The starting design is a nanobody directed at an HNH domain-containing protein from the Chryseobacterium group.

Target sequence: MNFNSTEKEIIQKYLSKEILDWSDDELKPIRDKIKHTLKVFWQEQCCYCNRGMEDEFDMIIDIEHILPKSKFRDLTFNYMNLSLSCKRCNMKIKKEKIDFIIDILTAKIDFTDKTNYKFIHPNFDVYKANMHYVNATLDDKKFIKYLPKTPKGEFTYTYFSLDRIERSTFNEIQGVNKNLEDNTDSIPLDIFESLNEILKDV

Starting nanobody: QVQLVESGGGLVQPGGSLRLSCAASRSGLLFGYMGWYRQAPGKERESVASHNNEEGSKYADSVKGRFTISRDNAKNTVYLQMNSLKPEDTAVYYCTTVALPRPERSWGQGTQVTVSS

Backbone model:
Amino acid sequence: MNFNSTEKEIIQKYLSKEILDWSDDELKPIRDKIKHTLKVFWQEQCCYCNRGMEDEFDMIIDIEHILPKSKFRDLTFNYMNLSLSCKRCNMKIKKEKIDFIIDILTAKIDFTDKTNYKFIHPNFDVYKANMHYVNATLDDKKFIKYLPKTPKGEFTYTYFSLDRIERSTFNEIQGVNKNLEDNTDSIPLDIFESLNEILKDV
Amino acid sequence: QVQLVESGGGLVQPGGSLRLSCAASRSGLLFGYMGWYRQAPGKERESVASHNNEEGSKYADSVKGRFTISRDNAKNTVYLQMNSLKPEDTAVYYCTTVALPRPERSWGQGTQVTVSS
């Protein structure tokens, strides 16, 4: 992402202030450019929980500062520190925390080292290598599950309380076969067969 | 995938200097980050110096004032000038880069720096 000389002046004026207000109206052209660029290069999905936010209001998914601007002022406009997140993951859970960083001193020298992050980094990790998000909905029936594949996936799952997003209402409706144990096999048969083909390649 | 080739390592006396070079195998790549790491025997790898256009150059406290990172964009090469070398600077030094627009990190094979009497 490149800023022209006028945009750079706006950014420098903003960063020179004693108290930074990301909502400042003078910053609007910059915020709009960042958000547009991120939407063009990335799917409209939350970078942490991977839920799709297509056709939602702009206020539901917004610019994410992966390393928070309150603690990493110099990274406020660095494209590699920017992504899109939903308000649940950003404002309710992550906020301005940095407890997902292994070594803060290293982060200040090289914030791009993916091995220094406990969670899946939106820009430096490959999400599907660490975790899959499965969402199947049929009317009022839902199957929503996260499949962590790595320690980063497991940490991300716990850190963002992704268990609270998970749903499995198909089992309660399909009480035709009593299973010896609960498992994912209670998904509707045609959805189950499709998911098995996809998950088989995983 | 970018291949990175380090050079300039070797044996030097305490107080001496070395200049490490790291050449990228492909021209025309845009790098959002270039840097140097080191790993001493029995220790974890640590970041030593970094550079990007937005933040400039940054250094670990242990090398600040003695090491200087620089870049020659025309040659796609990054340098680490190491002055006033100490025995504790003995390590394998690795060049690393993050390419754009989709960030992808590459590592060099490493070059040995040994500081001893």
């Amino acid at each position: 992402m490149n800023f022209n000389s006028t945009e750079k002046e706006i950014i420098q004026k903003y960063l020179s202030k004693e108290i930074l207000d990301w909502s400042d109206d003078e910053l609007k052209p910059i915020r709009d450019k960042i958000k547009h660029t991120l939407k063009v290069f990335w799917q409209e999905q939350c970078c942490y929980c991977n839920r799709g936010m297509e056709d939602e209001f702009d206020m539901i998914i917004d610019i994410e500062h992966i390393l928070p601007k309150s603690k990493f002022r110099d990274l406020t406009f660095n494209y590699m520190n920017l992504s899109l997140s939903c308000k649940r993951c950003n404002m309710k859970i992550k906020k301005e925390k940095i407890d997902f960083i292994i070594d803060i001193l290293t982060a200040k020298i090289d914030f791009t080292d993916k091995t220094n992050y406990k969670f899946i980094h939106p820009n430096f990790d490959v999400y599907k290598a660490n975790m899959h998000y499965v969402n199947a909905t049929l009317d009022d029936k839902k199957f929503i599950k996260y499949l962590p594949k790595t320690p980063k996936g497991e940490f991300t799952y716990t850190y963002f309380s992704l268990d609270r997003i998970e749903r499995s209402t198909f089992n309660e409706i399909q009480g035709v076969n009593k299973n010896l144990e609960d498992n994912t096999d209670s998904i509707p048969l045609d959805i189950f067969e499709s998911l098995n083909e996809i998950l088989k390649d995983v | 995938q970018v291949q990175l080739v380090e050079s300039g390592g070797g044996l030097v006396q305490p107080g001496g200097s070395l200049r490490l070079s790291c050449a990228a195998s492909r021209s025309g790549l845009l790098f959002g980050y270039m840097g140097w790491y080191r790993q001493a025997p029995g220790k974890e790898r640590e970041s030593v110096a970094s550079h990007n256009n937005e933040e400039g150059s940054k250094y670990a406290d242990s090398v600040k004032g003695r090491f200087t990172i620089s870049r020659d964009n025309a040659k796609n090469t990054v340098y680490l000038q190491m002055n006033s070398l100490k025995p504790e600077d003995t390590a394998v030094y690795y060049c690393t880069t993050v390419a754009l627009p989709r960030p992808e990190r590459s590592w060099g094979q490493g070059t040995q720096v040994t500081v001893s009497s």

Residues are numbered sequentially along each chain, not by an antibody scheme. All structures and binding effects here come from computer modelling, not measurement.

The nanobody sits against loops and short helices of the target. CDR1's Y33, framework Y37 and CDR3's R105 gather around the target's D110, T112 and D113. CDR2 reaches the target's L75, N78 and I109, while CDR3 also rests on its M80 and F124. Each variant makes swaps in the baseline, the best nanobody so far.

## Variant 1

S50N and E55I alter CDR2. S50 hydrogen-bonds to the backbone of the target's I109, while E55 lies against its L75, near the like-charged D74.

The result is a predicted gain, and this becomes the baseline. N50 packs against the target's D110, and I55 against D74, L75 and F111. Replacing a repelled charge with a hydrophobic side chain probably helps, though neither swap is tested alone.

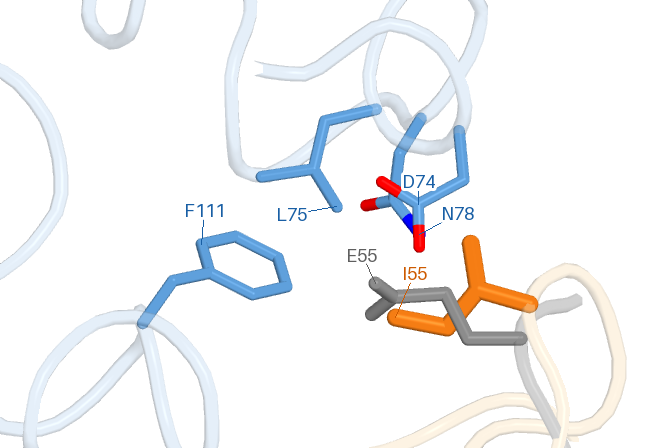
E55I beside the target's D74, L75, N78 and F111, with the old side chain gray, the new one orange and target residues blue. In every panel, a dashed line is a polar contact in that particular model; the text goes by what most predictions agree on, which may be fewer bonds.

## Variant 2

Y33F in CDR1 accompanies N50S. Y33 touches the target's M80, D110, F111 and T112, and N50 touches D110.

Predicted binding is essentially unchanged, so the baseline stays. F33 keeps the target's D110 and T112, and S50 regains its bond to I109. The tyrosine hydroxyl seems dispensable, unless the swaps offset each other.

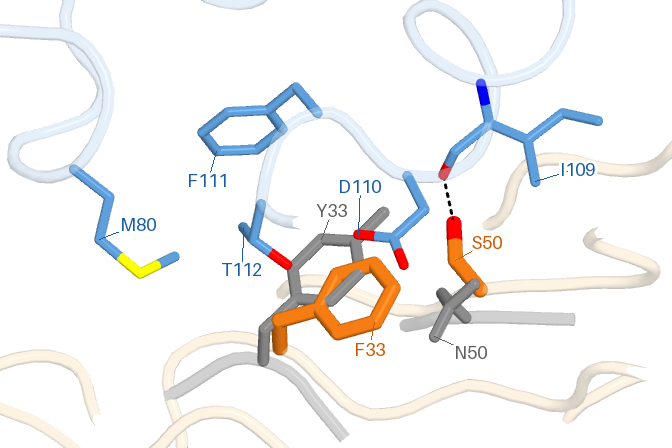
Y33F and N50S near the target's M80, I109, D110 and T112.

## Variant 3

F31L in CDR1 joins R102K and R105L in CDR3. Of the old residues, only R105 steadily engages the target, through a salt bridge to D110 and hydrogen bonds to T112.

A large predicted loss follows, with no reliable pose. Leucine can make none of those polar bonds, so R105L is the leading suspect.

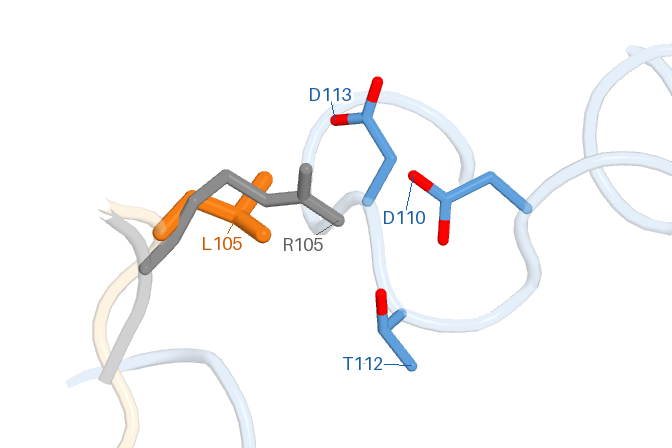
R105L overlaid on the baseline's pose, near the target's D110, T112 and D113.

## Variant 4

N52E changes a CDR2 residue that hydrogen-bonds to the target's N78. P101I changes a CDR3 residue resting on the target's F41.

The pair brings a large predicted loss. E52 still bonds to the target's N78 and I101 meets Y79, but the nanobody's K58 loses its salt bridge to D74. The added charge or the loss of proline's rigidity may unsettle the loops.

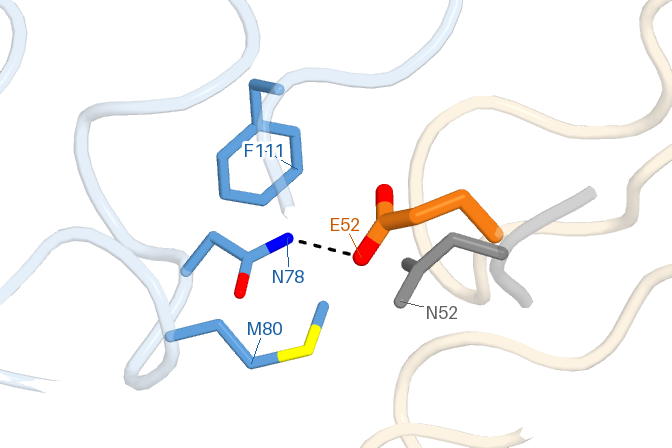
N52E beside the target's N78, M80 and F111.

## Variant 5

Y33F is now paired with N50G. Y33 still lies across the target's M80 and D110 to T112, with N50 against D110.

This is a predicted gain, and both swaps carry forward. F33 packs against the target's D110 and T112, while G50 only grazes I109. Variant 2 differs solely in having serine at 50, so glycine makes the difference, perhaps by leaving its neighbours room to settle.

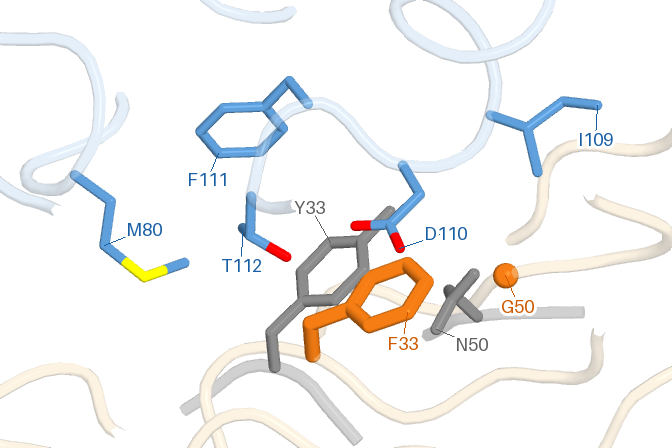
Y33F and N50G near the target's M80, I109, D110 and T112.

## Variant 6

G32S and F33V both fall in CDR1. G32 brushes the target's M80, and F33 covers D110 and T112.

The predicted loss is large. S32 packs against the target's M80, but V33 retains only T112. Valine is probably too short to replace the ring.

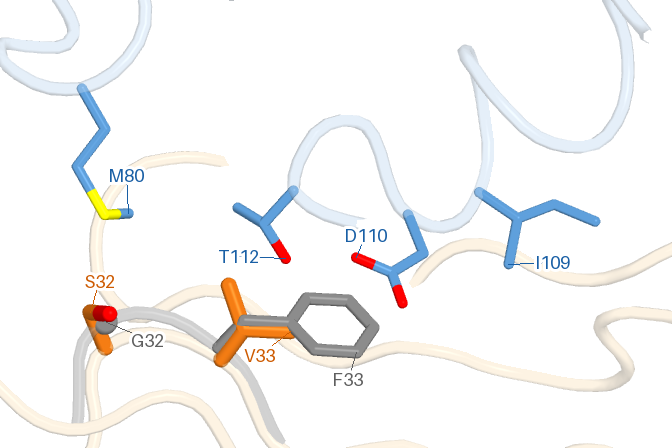
F33V and G32S near the target's M80, I109, D110 and T112.

## Variant 7

E54Q in CDR2 comes with P103Y and R105K in CDR3. E54 skims the target's M1, N78 and Y79, P103 rests on F124, and R105 engages D110, T112 and D113.

Together they yield a predicted gain and form the new baseline. Q54 hydrogen-bonds to the target's N78, Y103 spreads over M80, N123 and F124, and K105 preserves the D110 salt bridge. Broader packing and a neutral amide plausibly help, but their shares cannot be separated.

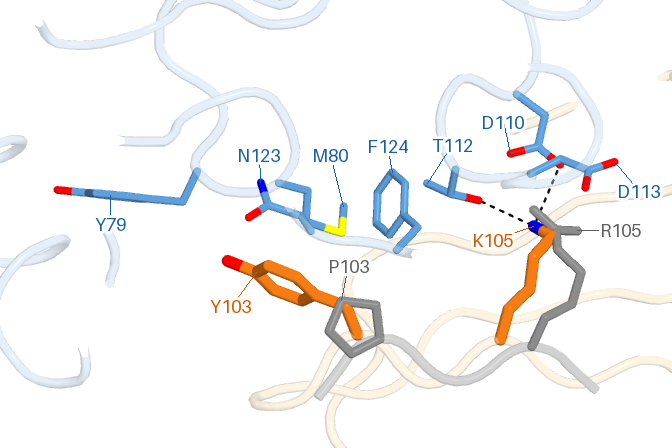
R105K and P103Y near the target's M80, D110, T112, N123 and F124.

## Variant 8

G32R and N52T replace the glycine near the target's M80 and the asparagine bonded to its N78.

The model gives a predicted loss. R32 packs against the target's M80, but T52 drops the N78 bond, and the nanobody's F33 loses touch with I109. The missing bond or crowding in CDR1 could be responsible.

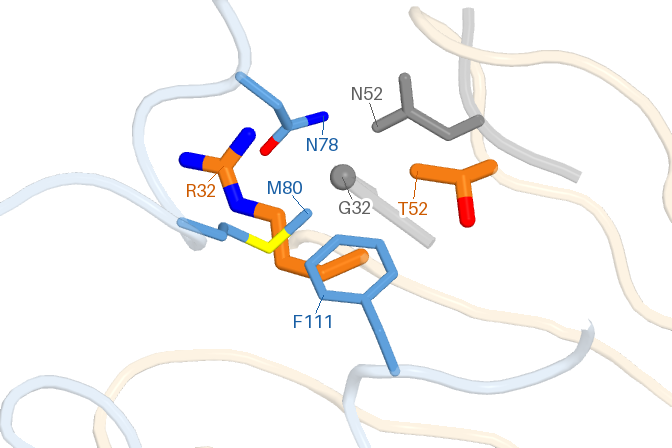
N52T and G32R near the target's N78, M80 and F111.

## Variant 9

G32Y, F33L and L100F span CDR1 and CDR3. G32 and L100 graze the target's M80, while F33 covers I109, D110 and T112.

The outcome is a large predicted loss, and the pose becomes uncertain. Two new rings may crowd the target's M80 just as position 33 gives up its own.

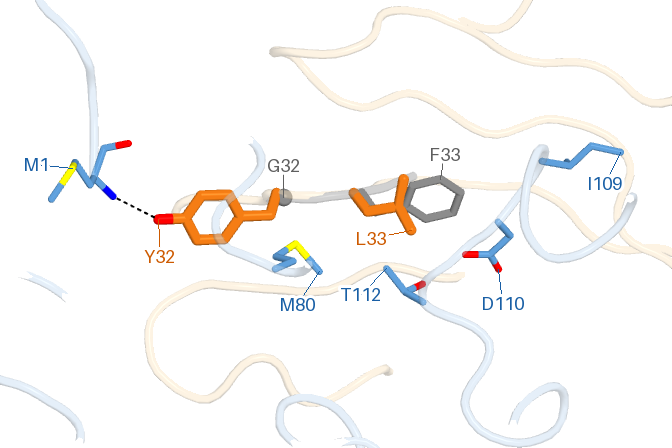
F33L and G32Y near the target's M80, I109, D110 and T112.

## Variant 10

G50S and K58V alter CDR2. G50 brushes the target's I109, while K58 packs against it and forms a salt bridge with D74.

A predicted loss results. S50 bonds to the target's I109 backbone and V58 still touches I109, but the salt bridge and F33's contact with I109 disappear. As variants 2 and 5 suggest, serine's extra bond need not pay.

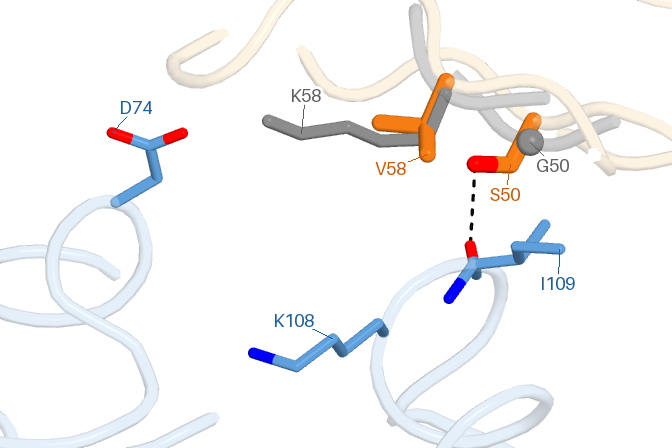
K58V and G50S near the target's D74, K108 and I109.

## Variant 11

T96R and V98H change CDR3, where T96 lightly touches the target's D110 and V98 packs against T112.

No dependable pose emerges, and the predicted loss is large. Arginine near an aspartate looks attractive, but these larger side chains may not fit.

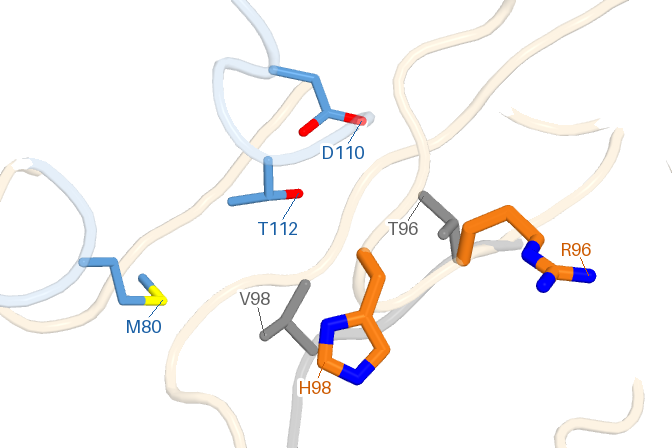
V98H and T96R overlaid on the baseline's pose, near the target's M80, D110 and T112.

## Variant 12

I55T is combined with Y103F. I55 lies against the target's D74 and L75, and Y103 against M80, N123 and F124.

The prediction holds about level, so neither swap is kept. T55 retains only the target's D74, while F103 keeps all the tyrosine's partners and adds Y79. The ring at 103 seems to matter more than its hydroxyl.

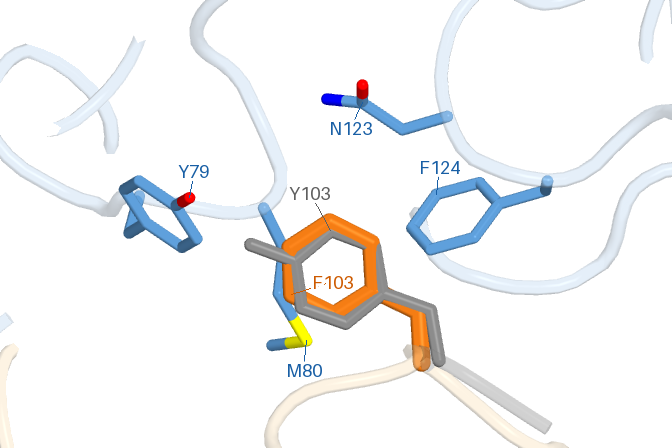
Y103F among the target's Y79, M80, N123 and F124.

## Variant 13

F33I and I55L replace the ring over the target's I109, D110 and T112 and the isoleucine against its D74 and L75.

They cause a large predicted loss and leave the placement unresolved. Since position 55 accepted threonine in variant 12, losing the ring is the likelier cause.

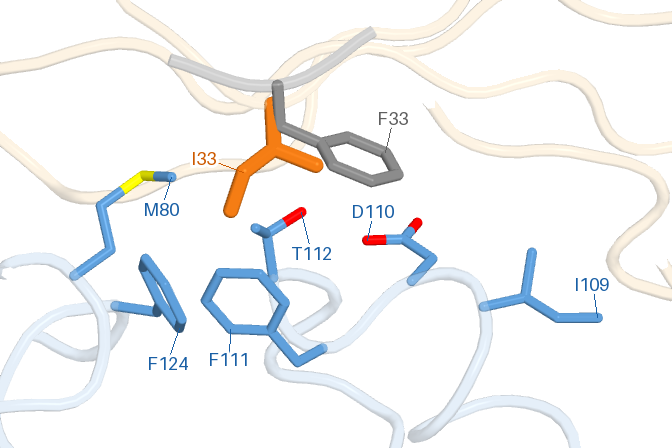
F33I overlaid on the baseline's pose, near the target's I109, D110 and T112.

## Variant 14

G32N, K58E and Y103F involve all three CDRs. G32 grazes the target's M80, K58 pairs with D74, and Y103 covers M80, N123 and F124.

Here the predicted loss is large. N32 meets the target's M80 and F103 packs as in variant 12, but E58 puts a negative charge near D74. Turning attraction into repulsion probably hurts, and filling position 32 may too.

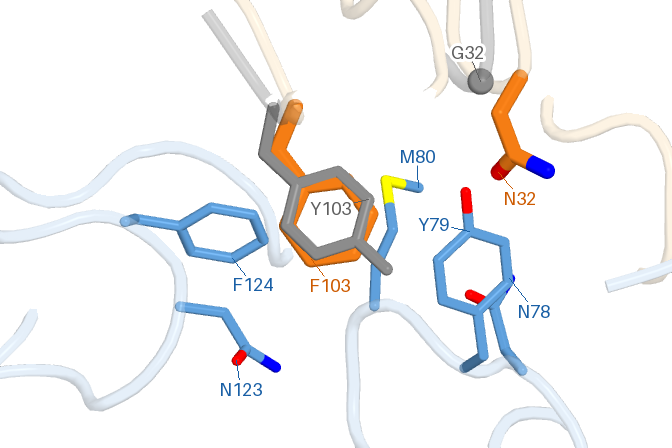
Y103F and G32N near the target's Y79, M80, N123 and F124.

## Variant 15

N52F and T96I replace the asparagine bonded to the target's N78 and the threonine beside its D110.

This gives a large predicted loss without a trustworthy pose. Both swaps put hydrophobic groups near polar partners, and either could be at fault.

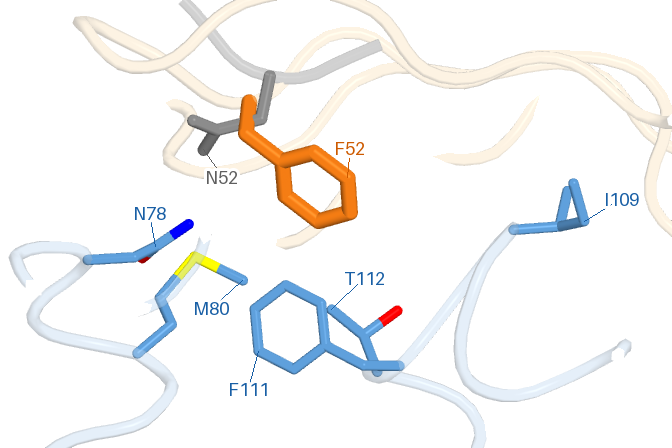
N52F near the target's N78, M80 and F111.

## Variant 16

F33N and N52S change the ring covering the target's I109, D110 and T112 and the amide bonded to its N78.

The variant shows a large predicted loss. N33 touches only the target's T112, and S52 makes no lasting contact. Both side chains appear too short for their predecessors' jobs.

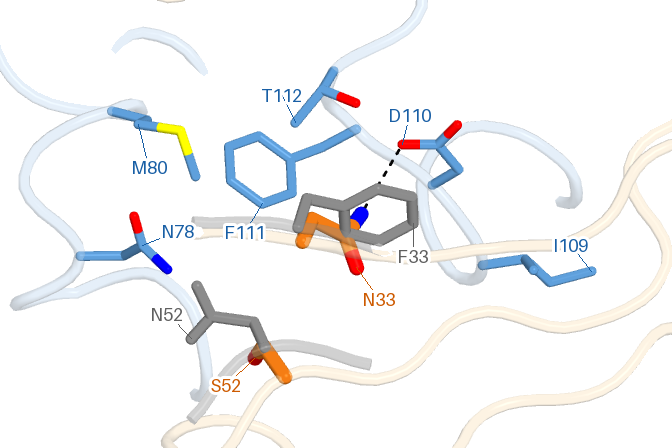
F33N and N52S near the target's N78, I109, D110 and T112.

## Variant 17

V98I and Y103L alter CDR3. V98 touches the target's T112, and Y103 its M80, N123 and F124.

These modest swaps produce a large predicted loss. L103 picks up the target's Y79 but loses F124, which I98 now touches. Lost aromatic packing or crowding at 98 may contribute, though the contacts do not explain the size of the drop.

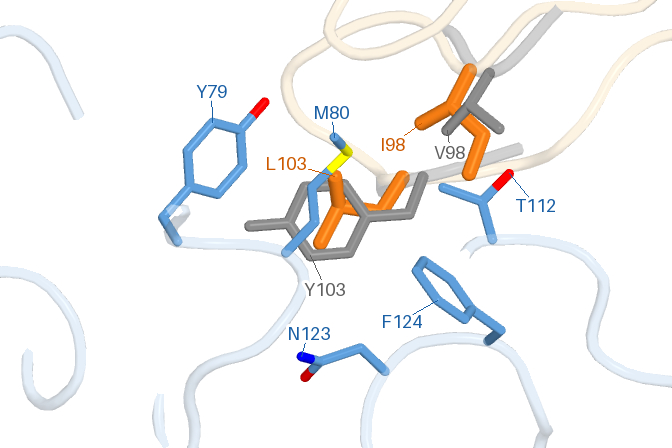
Y103L and V98I near the target's Y79, M80, T112, N123 and F124.

## The final design

Variant 7 is the best overall, carrying Y33F, S50G, E54Q, E55I, P103Y and R105K. It shows a large predicted gain over the start, with a confidently modelled interface.

Final nanobody: QVQLVESGGGLVQPGGSLRLSCAASRSGLLFGFMGWYRQAPGKERESVAGHNNQIGSKYADSVKGRFTISRDNAKNTVYLQMNSLKPEDTAVYYCTTVALPRYEKSWGQGTQVTVSS

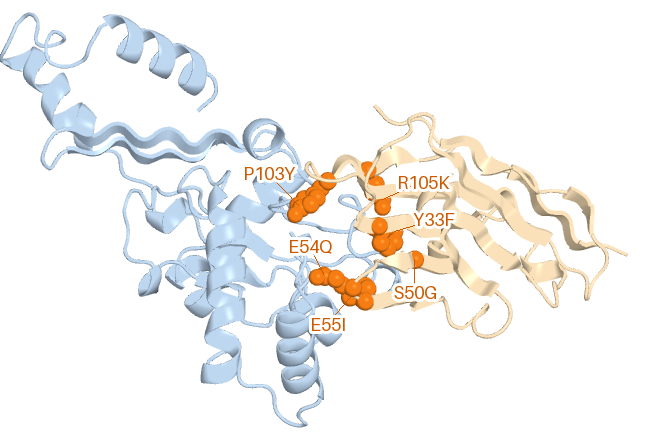
The final complex, with the target pale blue, the nanobody pale orange and side chains that differ from the start as orange spheres.

## What this target wants

The predictions favor aromatic rings at two nanobody positions: 33, over the target's I109, D110 and T112, and 103, over its M80, N123 and F124. They favor positive charges at 58 and 105, facing the target's D74 and D110, with framework Y37 also bonding to D110. Amides at 52 and 54 suit the target's N78, and an uncharged residue at 55 suits the spot beside its D74 and L75.

Small residues appear to matter too: glycine at 32 and 50, threonine at 96 and valine at 98. Because swaps came in groups, individual preferences remain inferences. The predictions argue against removing either ring, replacing N52, placing acids near the target's D74, or adding bulk merely to make another contact.